A protein surface that mixes charged side chains with greasy ones and bare glycine backbone poses a chemical problem: a binder must cover it closely while making up for the water it strips from polar groups. Here that surface is a mostly helical site on an ABM domain-containing protein from Actinomycetes, and the binder is an antibody Fv.

Target sequence: MSDNATKARVVFQFTVPTARTEEFLRAYDQIRFEVAAGVPGHLLDQVCQSTGDPEQWLITSEWSSLAHFEEWERSQGHRDLVQPMRACMRNPKSQRYVVHKQTSKGEE

Starting antibody: VH: QVKLVQSGAEVKKPGASVKVSCKASGYVSPFVRFAWVRQAPGQGLEWIGEINIRFGIINYAQKFQGRATMTADTSTSTVYMELSSLRSEDTAVYYCARISLIRPGETVWGQGTTVTVSS VL: DIQMTQSPSSLSASVGDRVTITCQASQDITGHLNWYQQKPGKAPKLLIYYASRLQSGVPSRFSGSGSGTDYTFTISSLQPEDIATYYCQQNYDDRSTFGGGTKVEIK

Predicted starting complex, target first:
């Protein structure tokens, strides 16, 4: 089984006005578990707020492969489901990485 | 497993309206679109419109804009399509379909509703 | 609305033959294309989505390919149960459209 060399990590960086923070987080909550359970190749995501600037955010996600992420990104489901979150975001930038090495506590 | 059950056959005169229903039985994820597609006798498939109830998104084919109206009743898991100002060329089998926003391959179709428009 | 030109409109082939159907979109649809099979008196059945992804439970003799405006559907070895009409459908924009269909018959 191919592990670290085939996984992808995706990072979205964006801003959310402080007045829309709760709206943004509610929008994520509405889809998070359905996406995690149903989207092929989705392994994890994390929604992170900057400790230095409360309007600066990132979402980082892990995928079984970059192709899985690209299929999701192109989908009508992605377009529809992320629309409420997207409406709260400003200036999103996407970065995609292939995972070469991974270390986790307790991993063999 | 979700099944879509559509209302029964309708016979209408030109100028009338028809409202077809599509009831989802079983669990229905809120992460779906419902589509309406028709097929005139001996003809191909024709997309009428789609509705995403959760986000309030409704889209109609240009040909049907102004004549078709799609609505939903979430309490009964039922979607509706109403077509007004009927003409003989509106005679067709009308299908509803439920399309997963997460896995588009998970598409379920209703059995179809025959609408006949005759003078 | 995006127009889908599907060809041929009908074809006749022998069991075991390779069958090829094409669809051309009036603009780039970036792989947002489905292929449906419809047998007489039945609702359409989804075979392929995202141009090339085989729906669960669909036999591997069915395949799809293409990009941009040009898409191809192939049955590698036609079987008697494949007699049907086949439709492409774009779902790239908010107003989906179907191709005109291809009726496949056995000689």
């Amino acid at each position: 089984m191919s592990d670290n060399a085939t996984k992808a990590r995706v990072v979205f960086q964006f801003t959310v006005p402080t007045a829309r923070t709760e709206e943004f987080l509610r929008a994520y909550d509405q889809i998070r578990f359905e996406v995690a359970a149903g989207v092929p190749g989705h392994l994890l995501d994390q929604v992170c707020q900057s400790t230095g600037d409360p309007e600066q955010w990132l979402i980082t996600s892990e995928w079984s492969s970059l192709a899985h992420f690209e299929e999701w990104e192109r989908s009508q489901g992605h377009r529809d489901l992320v629309q409420p979150m997207r409406a709260c975001m400003r200036n999103p930038k996407s970065q995609r990485y292939v995972v070469h090495k991974q270390t986790s506590k307790g991993e063999e | 497993q979700v099944k879509l059950v559509q209302s029964g056959a309708e016979v209408k005169k030109p100028g009338a309206s028809v409202k077809v229903s599509c009831k989802a039985s079983g669990y229905v994820s809120p992460f779906v679109r419902f589509a309406w597609v028709r097929q005139a006798p001996g003809q191909g498939l024709e997309w009428i419109g789609e509705i995403n109830i959760r986000f309030g998104i409704i889209n109609y084919a240009q040909k049907f804009q102004g004549r078709a109206t799609m609505t939903a009743d979430t309490s009964t898991s039922t979607v509706y399509m109403e077509l007004s100002s009927l003409r003989s060329e509106d005679t067709a089998v009308y299908y509803c379909a439920r399309i997963s926003l997460i896995r588009p391959g998970e598409t379920v179709w209703g059995q179809g509703t025959t609408v006949t428009v005759s003078s | 609305d995006i127009q889908m030109t599907q060809s041929p409109s009908s074809l006749s082939a022998s069991v075991g033959d390779r069958v090829t159907i094409t669809c051309q979109a009036s603009q780039d649809i970036t792989g947002h294309l489905n292929w449906y099979q419809q047998k007489p008196g039945k609702a359409p059945k989804l075979l392929i989505y995202y141009a090339s992804r085989l729906q669960s439970g669909v036999p591997s003799r069915f395949s799809g390919s293409g990009s941009g405006t040009d898409y191809t559907f192939t049955i590698s070895s036609l079987q008697p149960e494949d007699i049907a009409t086949y439709y492409c459908q774009q779902n790239y924009d908010d107003r989906s459209t179907f191709g005109g269909g291809t009726k496949v018959e056995i000689k």

Antibody residues are marked HC (heavy chain) or LC (light chain) and numbered sequentially along each chain; unmarked residues are the target's. All structures and binding effects are computed, not measured, and may be mistaken.

Does isoleucine in place of HC Pro30 give the target a stronger partner than the starting antibody?

Yes, a stronger one is predicted. The start has no reliable pose, whereas HC Ile30, in CDR-H1, rests against the target's Ile31, Glu34 and Leu81. Greater hydrophobic reach, or release from proline's backbone constraint, may seat the loop. This variant becomes the best design so far.

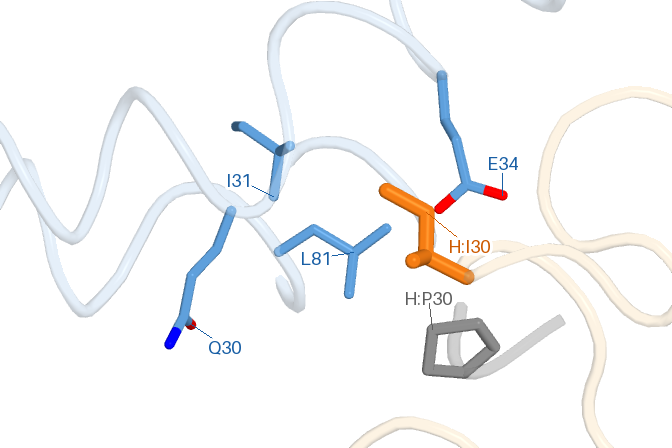
Isoleucine (new, orange) in place of HC Pro30 (old, gray), with the target's Gln30, Ile31, Glu34 and Leu81 in blue. Only one of the repeated predictions is pictured each time, with dashes for its possible hydrogen bonds; the text counts only contacts that most of the models share.

Do methionine in place of HC Arg54 and serine in place of HC Arg103 make a better binder?

No, the prediction is far worse. HC Arg54 forms a salt bridge with Glu34, and HC Arg103 hydrogen-bonds to the Gly38 backbone. The variant has no dependable pose, perhaps because neutral methionine cannot pair with the acid's charge, though either mutation could be responsible.

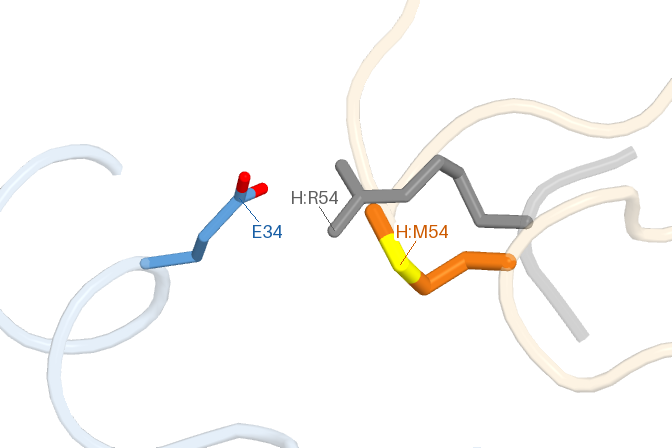
Methionine in place of HC Arg54, beside Glu34.

Are alanine in place of HC Ser29 and glutamine in place of LC Tyr50 bad news for binding?

Yes, predicted binding suffers. HC Ser29 only grazes Glu34, while LC Tyr50, in CDR-L2, lies against Glu71. Losing the broad ring may matter more, but the variant's placement is too uncertain to tell.

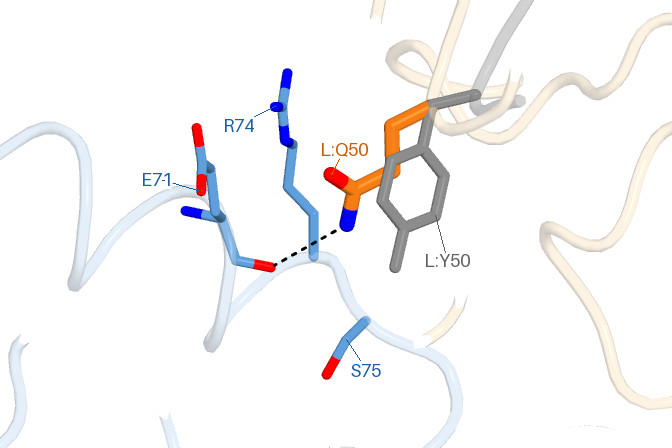
Glutamine in place of LC Tyr50, with Glu71, Arg74 and Ser75.

Do methionine in place of HC Arg103 and valine in place of LC Tyr92 make the antibody stickier?

No, it is modelled as about equally sticky. HC Met103 trades the Gly38 hydrogen bond for contact with Pro40, and LC Val92 keeps a backbone bond to Arg79. Elsewhere, HC Leu101 gains a backbone bond with Gly77 and HC Phe55 leaves Ile31. These changes seem to cancel, and neither mutation is kept.

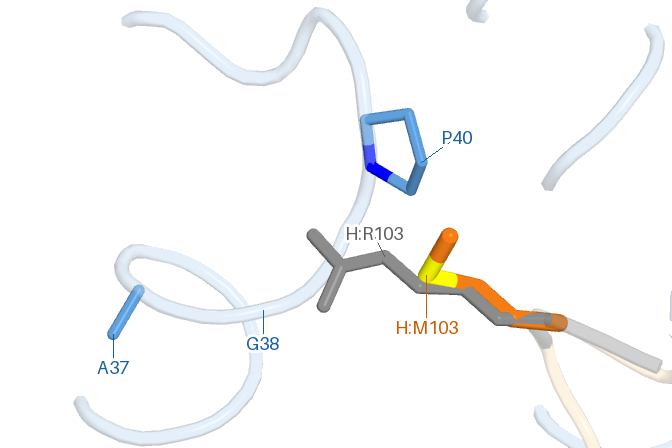
Methionine in place of HC Arg103, with Ala37, Gly38 and Pro40.

Does valine in place of LC Tyr92, alone, loosen the hold on the target?

No, the computed hold is essentially unaffected. This CDR-L3 position bonds to Arg79 through its own backbone, which probably explains why the ring is dispensable. Tyrosine stays.

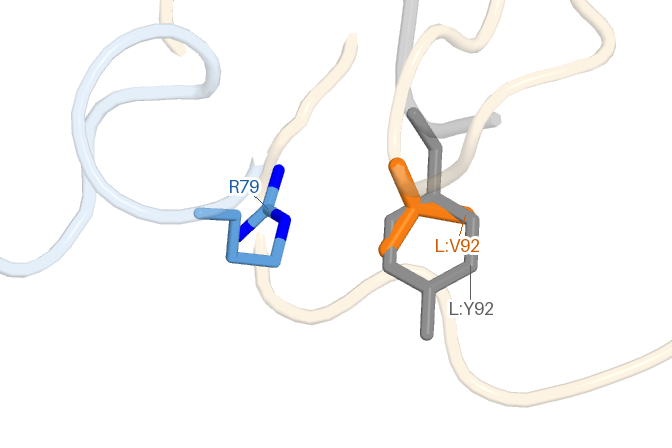
Valine in place of LC Tyr92, beside Arg79.

Do arginine in place of HC Ile102 and glutamate in place of LC Asp94 give the target a stronger partner?

No, a far weaker one is predicted. HC Ile102, in CDR-H3, nestles against Gly38, Val39 and Trp72, while LC Asp94 has no lasting contact. The variant finds no clear pose, plausibly because a long, charged side chain suits that nonpolar patch poorly.

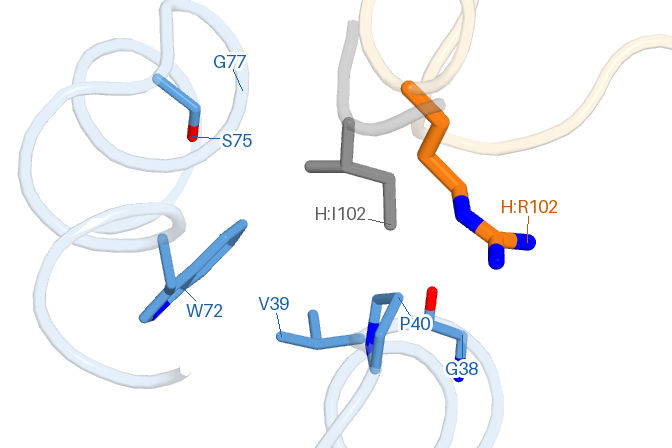
Arginine in place of HC Ile102, with Gly38, Val39 and Trp72.

Do valine in place of HC Phe31 and asparagine in place of HC Phe55 make a better binder?

No, a worse one is expected. HC Phe31 spans Glu34, Val35, Val39, Trp72 and Leu81, and HC Phe55 covers Ile31 and Leu81. Small valine and polar asparagine probably cannot replace that hydrophobic cover, and the pose becomes uncertain.

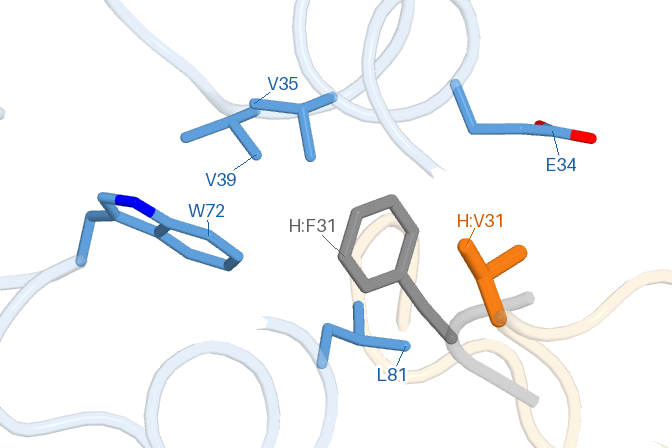
Valine in place of HC Phe31, with Glu34, Val35, Val39, Trp72 and Leu81.

Are leucine in place of HC Asn52 and tyrosine in place of HC Phe55 bad news for binding?

Yes, very bad news in the prediction. In CDR-H2, HC Asn52 brushes Leu81, which HC Phe55 also touches. A buried hydroxyl or a bulkier neighbour could disturb this corner, but no trustworthy pose shows which.

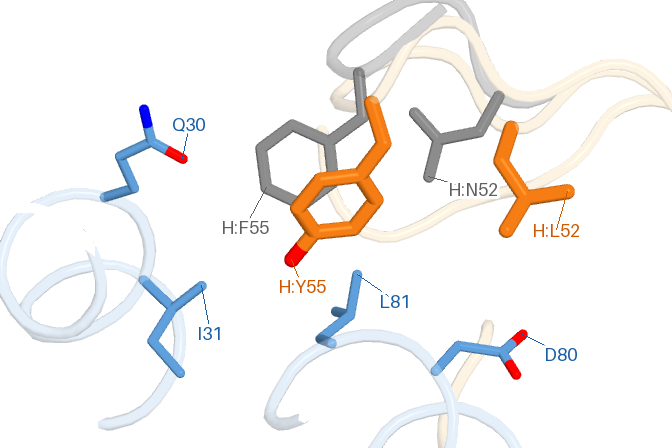
Leucine in place of HC Asn52 and tyrosine in place of HC Phe55, overlaid on the earlier pose with Gln30, Ile31, Asp80 and Leu81.

Do threonine in place of HC Leu101 and lysine in place of LC Asp94 make the antibody stickier?

Yes, it is predicted to be stickier. Leucine simply leans on Gln76 and Gly77; threonine keeps the Gln76 contact and hydrogen-bonds to the Gly77 backbone through its own backbone and hydroxyl. HC Arg33 also gains a bond to Gln76, while LC position 94 stays unengaged. The new bonds may explain the gain, although the mutations are not separated. Both are kept.

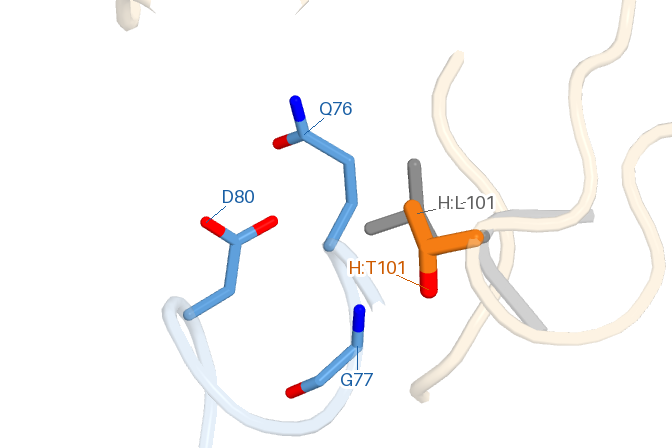
Threonine in place of HC Leu101, with Gln76, Gly77 and Asp80.

Do tyrosine in place of HC Thr101 and tyrosine in place of LC His32 reduce the hold?

Yes, the modelled hold is reduced. HC Tyr101 reaches Leu81 and hydrogen-bonds to Asp80, but gives up the Gly77 bonds, and HC Arg33 loses its Asp80 salt bridge. LC Tyr32 retains histidine's bond to the Arg74 backbone and adds packing from Arg74 to Gln76. The extra contact apparently does not repay the polar losses.

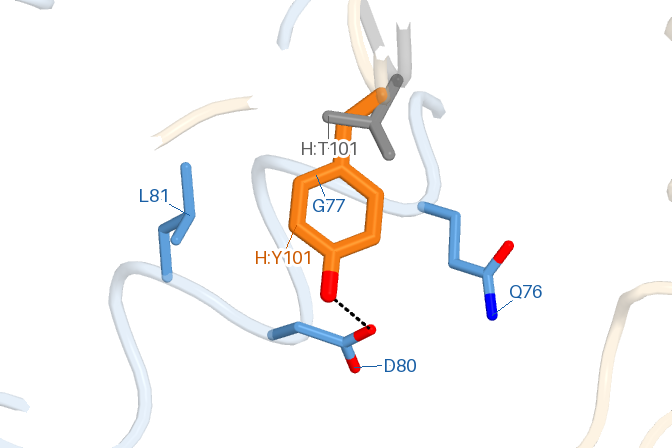
Tyrosine in place of HC Thr101, with Gln76, Gly77, Asp80 and Leu81.

Do aspartate in place of HC Phe31 and isoleucine in place of HC Phe55 give the target a stronger partner?

No, a much weaker one is computed. HC Phe31 covers the patch around Val35 and Trp72, and HC Phe55 now meets Gln30 and Leu81. The variant has no settled pose; placing an acid among hydrophobic residues and near Glu34 is a likely contributor.

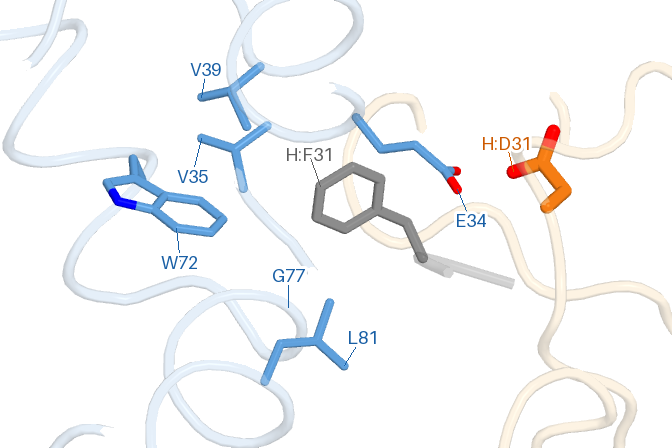
Aspartate in place of HC Phe31, overlaid on the earlier pose with Glu34, Val35, Val39 and Trp72.

Do phenylalanine in place of HC Arg54 and phenylalanine in place of LC Tyr92 make a better binder?

No, it is predicted to be worse. HC Phe54 merely skims Gln30 and Glu34, forfeiting the salt bridge, while LC Phe92 preserves the backbone bond to Arg79. Since that LC position tolerates even valine, the lost charge pair is the likelier cause.

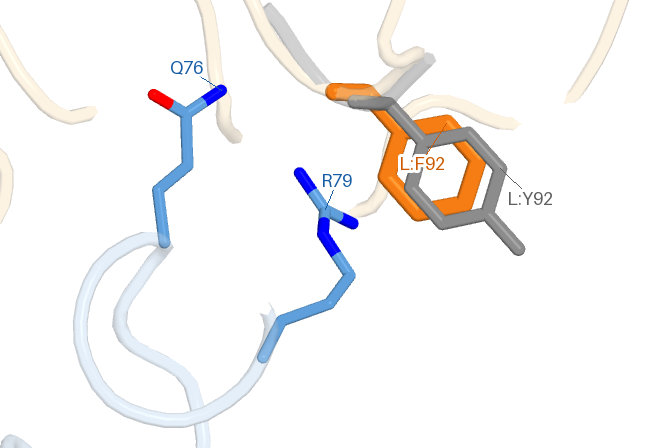
Phenylalanine in place of LC Tyr92, with Gln76 and Arg79.

Are methionine in place of HC Thr101 and aspartate in place of HC Glu106 bad news for binding?

No, the prediction is good news. Methionine lacks threonine's hydroxyl but bonds backbone to backbone with Gln76 and Gly77 and stretches to Asp80 and Leu81. HC Phe31 gains contact with Gly77 and LC Asn91 with Gln76, though HC Arg33 loses its Asp80 bridge and HC Arg103 its Gly38 bond. Flexible methionine may add packing without disturbing the backbone pairing. HC position 106 has no steady contact either way, but could act indirectly. Both mutations carry forward.

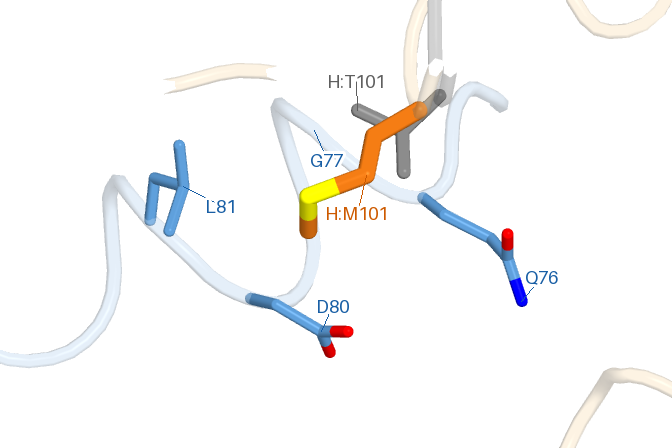
Methionine in place of HC Thr101, with Gln76, Gly77, Asp80 and Leu81.

Does leucine in place of HC Ile102 make the antibody stickier?

No, it is modelled as less sticky. Leucine keeps Val39 and Trp72 but loses Gly38. LC His32 swaps its Arg74 bond for Arg79, LC Asn91 also bonds to Arg79, and HC Arg33 regains its Asp80 bridge. The side chains are isomers, so the position of the branch appears to matter more than those polar gains.

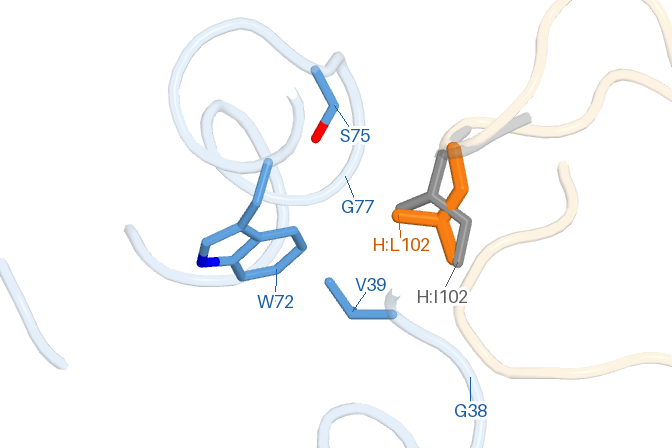
Leucine in place of HC Ile102, with Gly38, Val39 and Trp72.

Do histidine in place of HC Ile102 and aspartate in place of LC Tyr92 reduce the hold?

Yes, the predicted hold falls sharply. No convincing pose remains to show the packing around Val39 or the backbone bond to Arg79. Flat, polar histidine probably fits badly where even leucine falls short, though the aspartate may contribute.

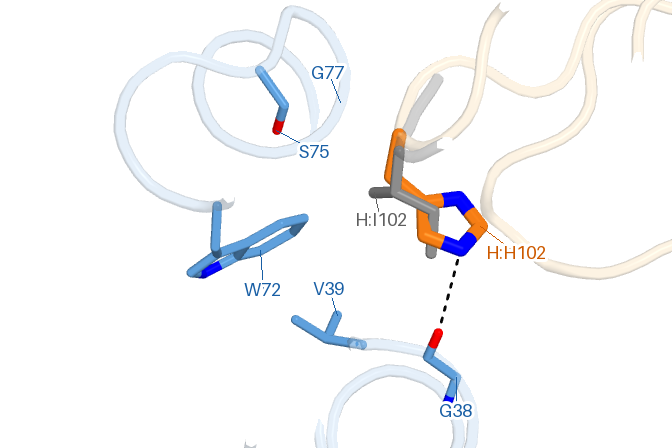
Histidine in place of HC Ile102, with Gly38, Val39 and Trp72.

Do asparagine in place of HC Phe31 and arginine in place of LC Lys94 give the target a stronger partner?

No, a weaker one is expected. HC Asn31 hydrogen-bonds to Gln30 and Glu34 but abandons Val35, Val39 and Trp72. LC Arg94 forms a salt bridge with Asp80, which lysine scarcely reaches. The pose shifts: HC Ser29 and HC Arg54 gain hydrogen bonds, while HC Tyr27 and HC Ile30 lose theirs to Glu34. Polar contacts seem a poor substitute for the ring.

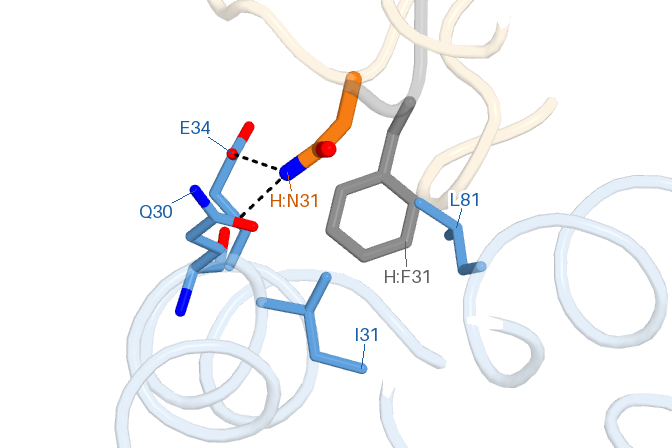
Asparagine in place of HC Phe31, with the old binder overlaid on the new pose beside Gln30, Ile31, Glu34 and Leu81.

Do threonine in place of HC Met101 and aspartate in place of LC Lys94 make a better binder?

Yes, a better one is computed. Threonine gives up methionine's reach but restores the hydroxyl bond to Gly77. LC Asp94 now forms a salt bridge with Arg79, despite the like charge of nearby Asp80. HC Arg33 and HC Asn52 gain bonds to Asp80, while HC Ile30 and HC Phe31 shed some packing. Both mutations are reversions, so their worth seems to depend on context. Both are kept.

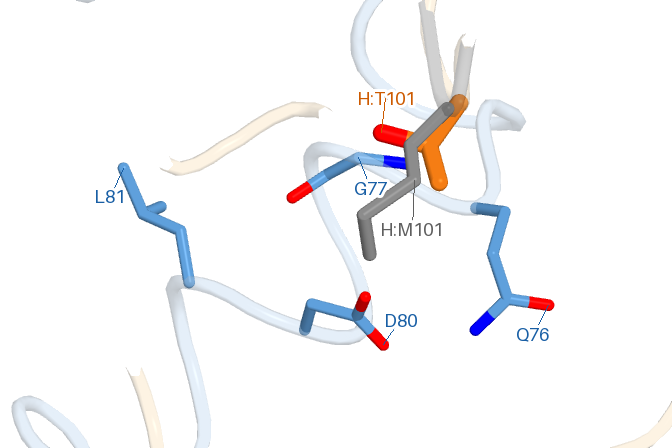
Threonine in place of HC Met101, with Gln76, Gly77, Asp80 and Leu81.

Are leucine in place of HC Phe55 and phenylalanine in place of LC His32 bad news for binding?

Yes, predicted binding falls below that of the best design so far. HC Phe55 covers Ile31, Asp80, Leu81 and Pro84, whereas leucine reaches only Asp80. LC Phe32 touches Arg74 but cannot reproduce histidine's hydrogen bond, and HC Asn52 loses its bond to Asp80. Either mutation could account for the decline.

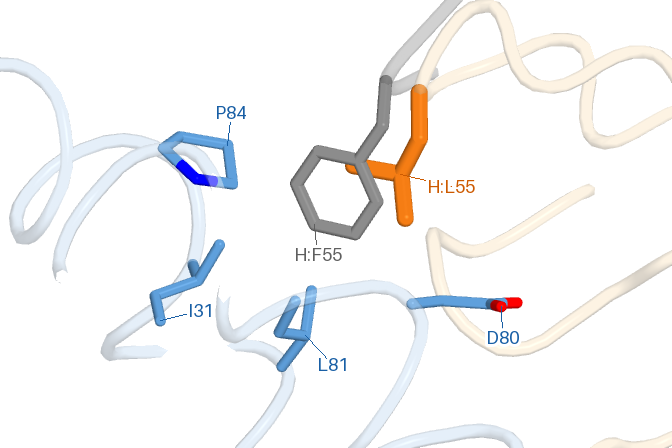
Leucine in place of HC Phe55, with Ile31, Asp80, Leu81 and Pro84.

The best design overall carries isoleucine in place of HC Pro30, threonine in place of HC Leu101 and aspartate in place of HC Glu106. It is predicted to bind far better than the start, with a confidently modelled interface.

Final antibody: VH: QVKLVQSGAEVKKPGASVKVSCKASGYVSIFVRFAWVRQAPGQGLEWIGEINIRFGIINYAQKFQGRATMTADTSTSTVYMELSSLRSEDTAVYYCARISTIRPGDTVWGQGTTVTVSS VL: DIQMTQSPSSLSASVGDRVTITCQASQDITGHLNWYQQKPGKAPKLLIYYASRLQSGVPSRFSGSGSGTDYTFTISSLQPEDIATYYCQQNYDDRSTFGGGTKVEIK

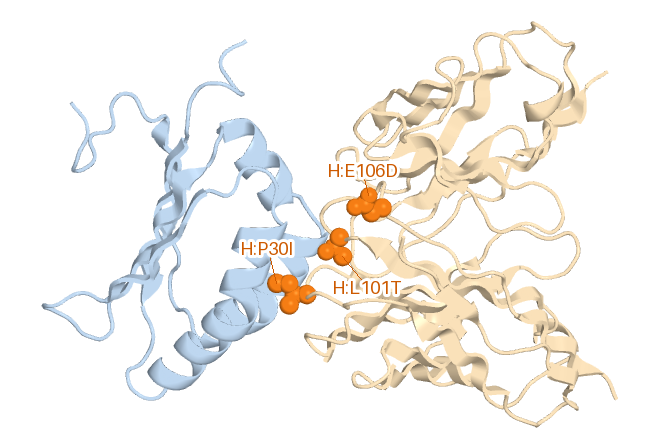
The final complex, with the target pale blue, the antibody pale orange and side chains that differ from the start as orange spheres.

The predictions favor a closely fitted hydrophobic core: isoleucine at HC 30 against Ile31, phenylalanine at HC 31 and isoleucine at HC 102 against Val39 and Trp72, and phenylalanine at HC 55 over Leu81 and Pro84. At HC 101, threonine and methionine both appear in improved variants, each pairing with the Gly77 backbone.

Around that core they favor polar partners: HC Arg54 and HC Tyr27 for Glu34, HC Arg33 and HC Asn52 for Asp80, LC Arg53 for Glu71, LC His32 for the Arg74 backbone and, in the final setting, LC Asp94 for Arg79. LC 92 tolerates valine, and HC 103 appears to tolerate methionine. Although most mutations come in pairs, the pattern argues against removing the charge facing Glu34, shrinking the core's aromatic rings, reshaping HC Ile102, or putting polar side chains on the hydrophobic patch.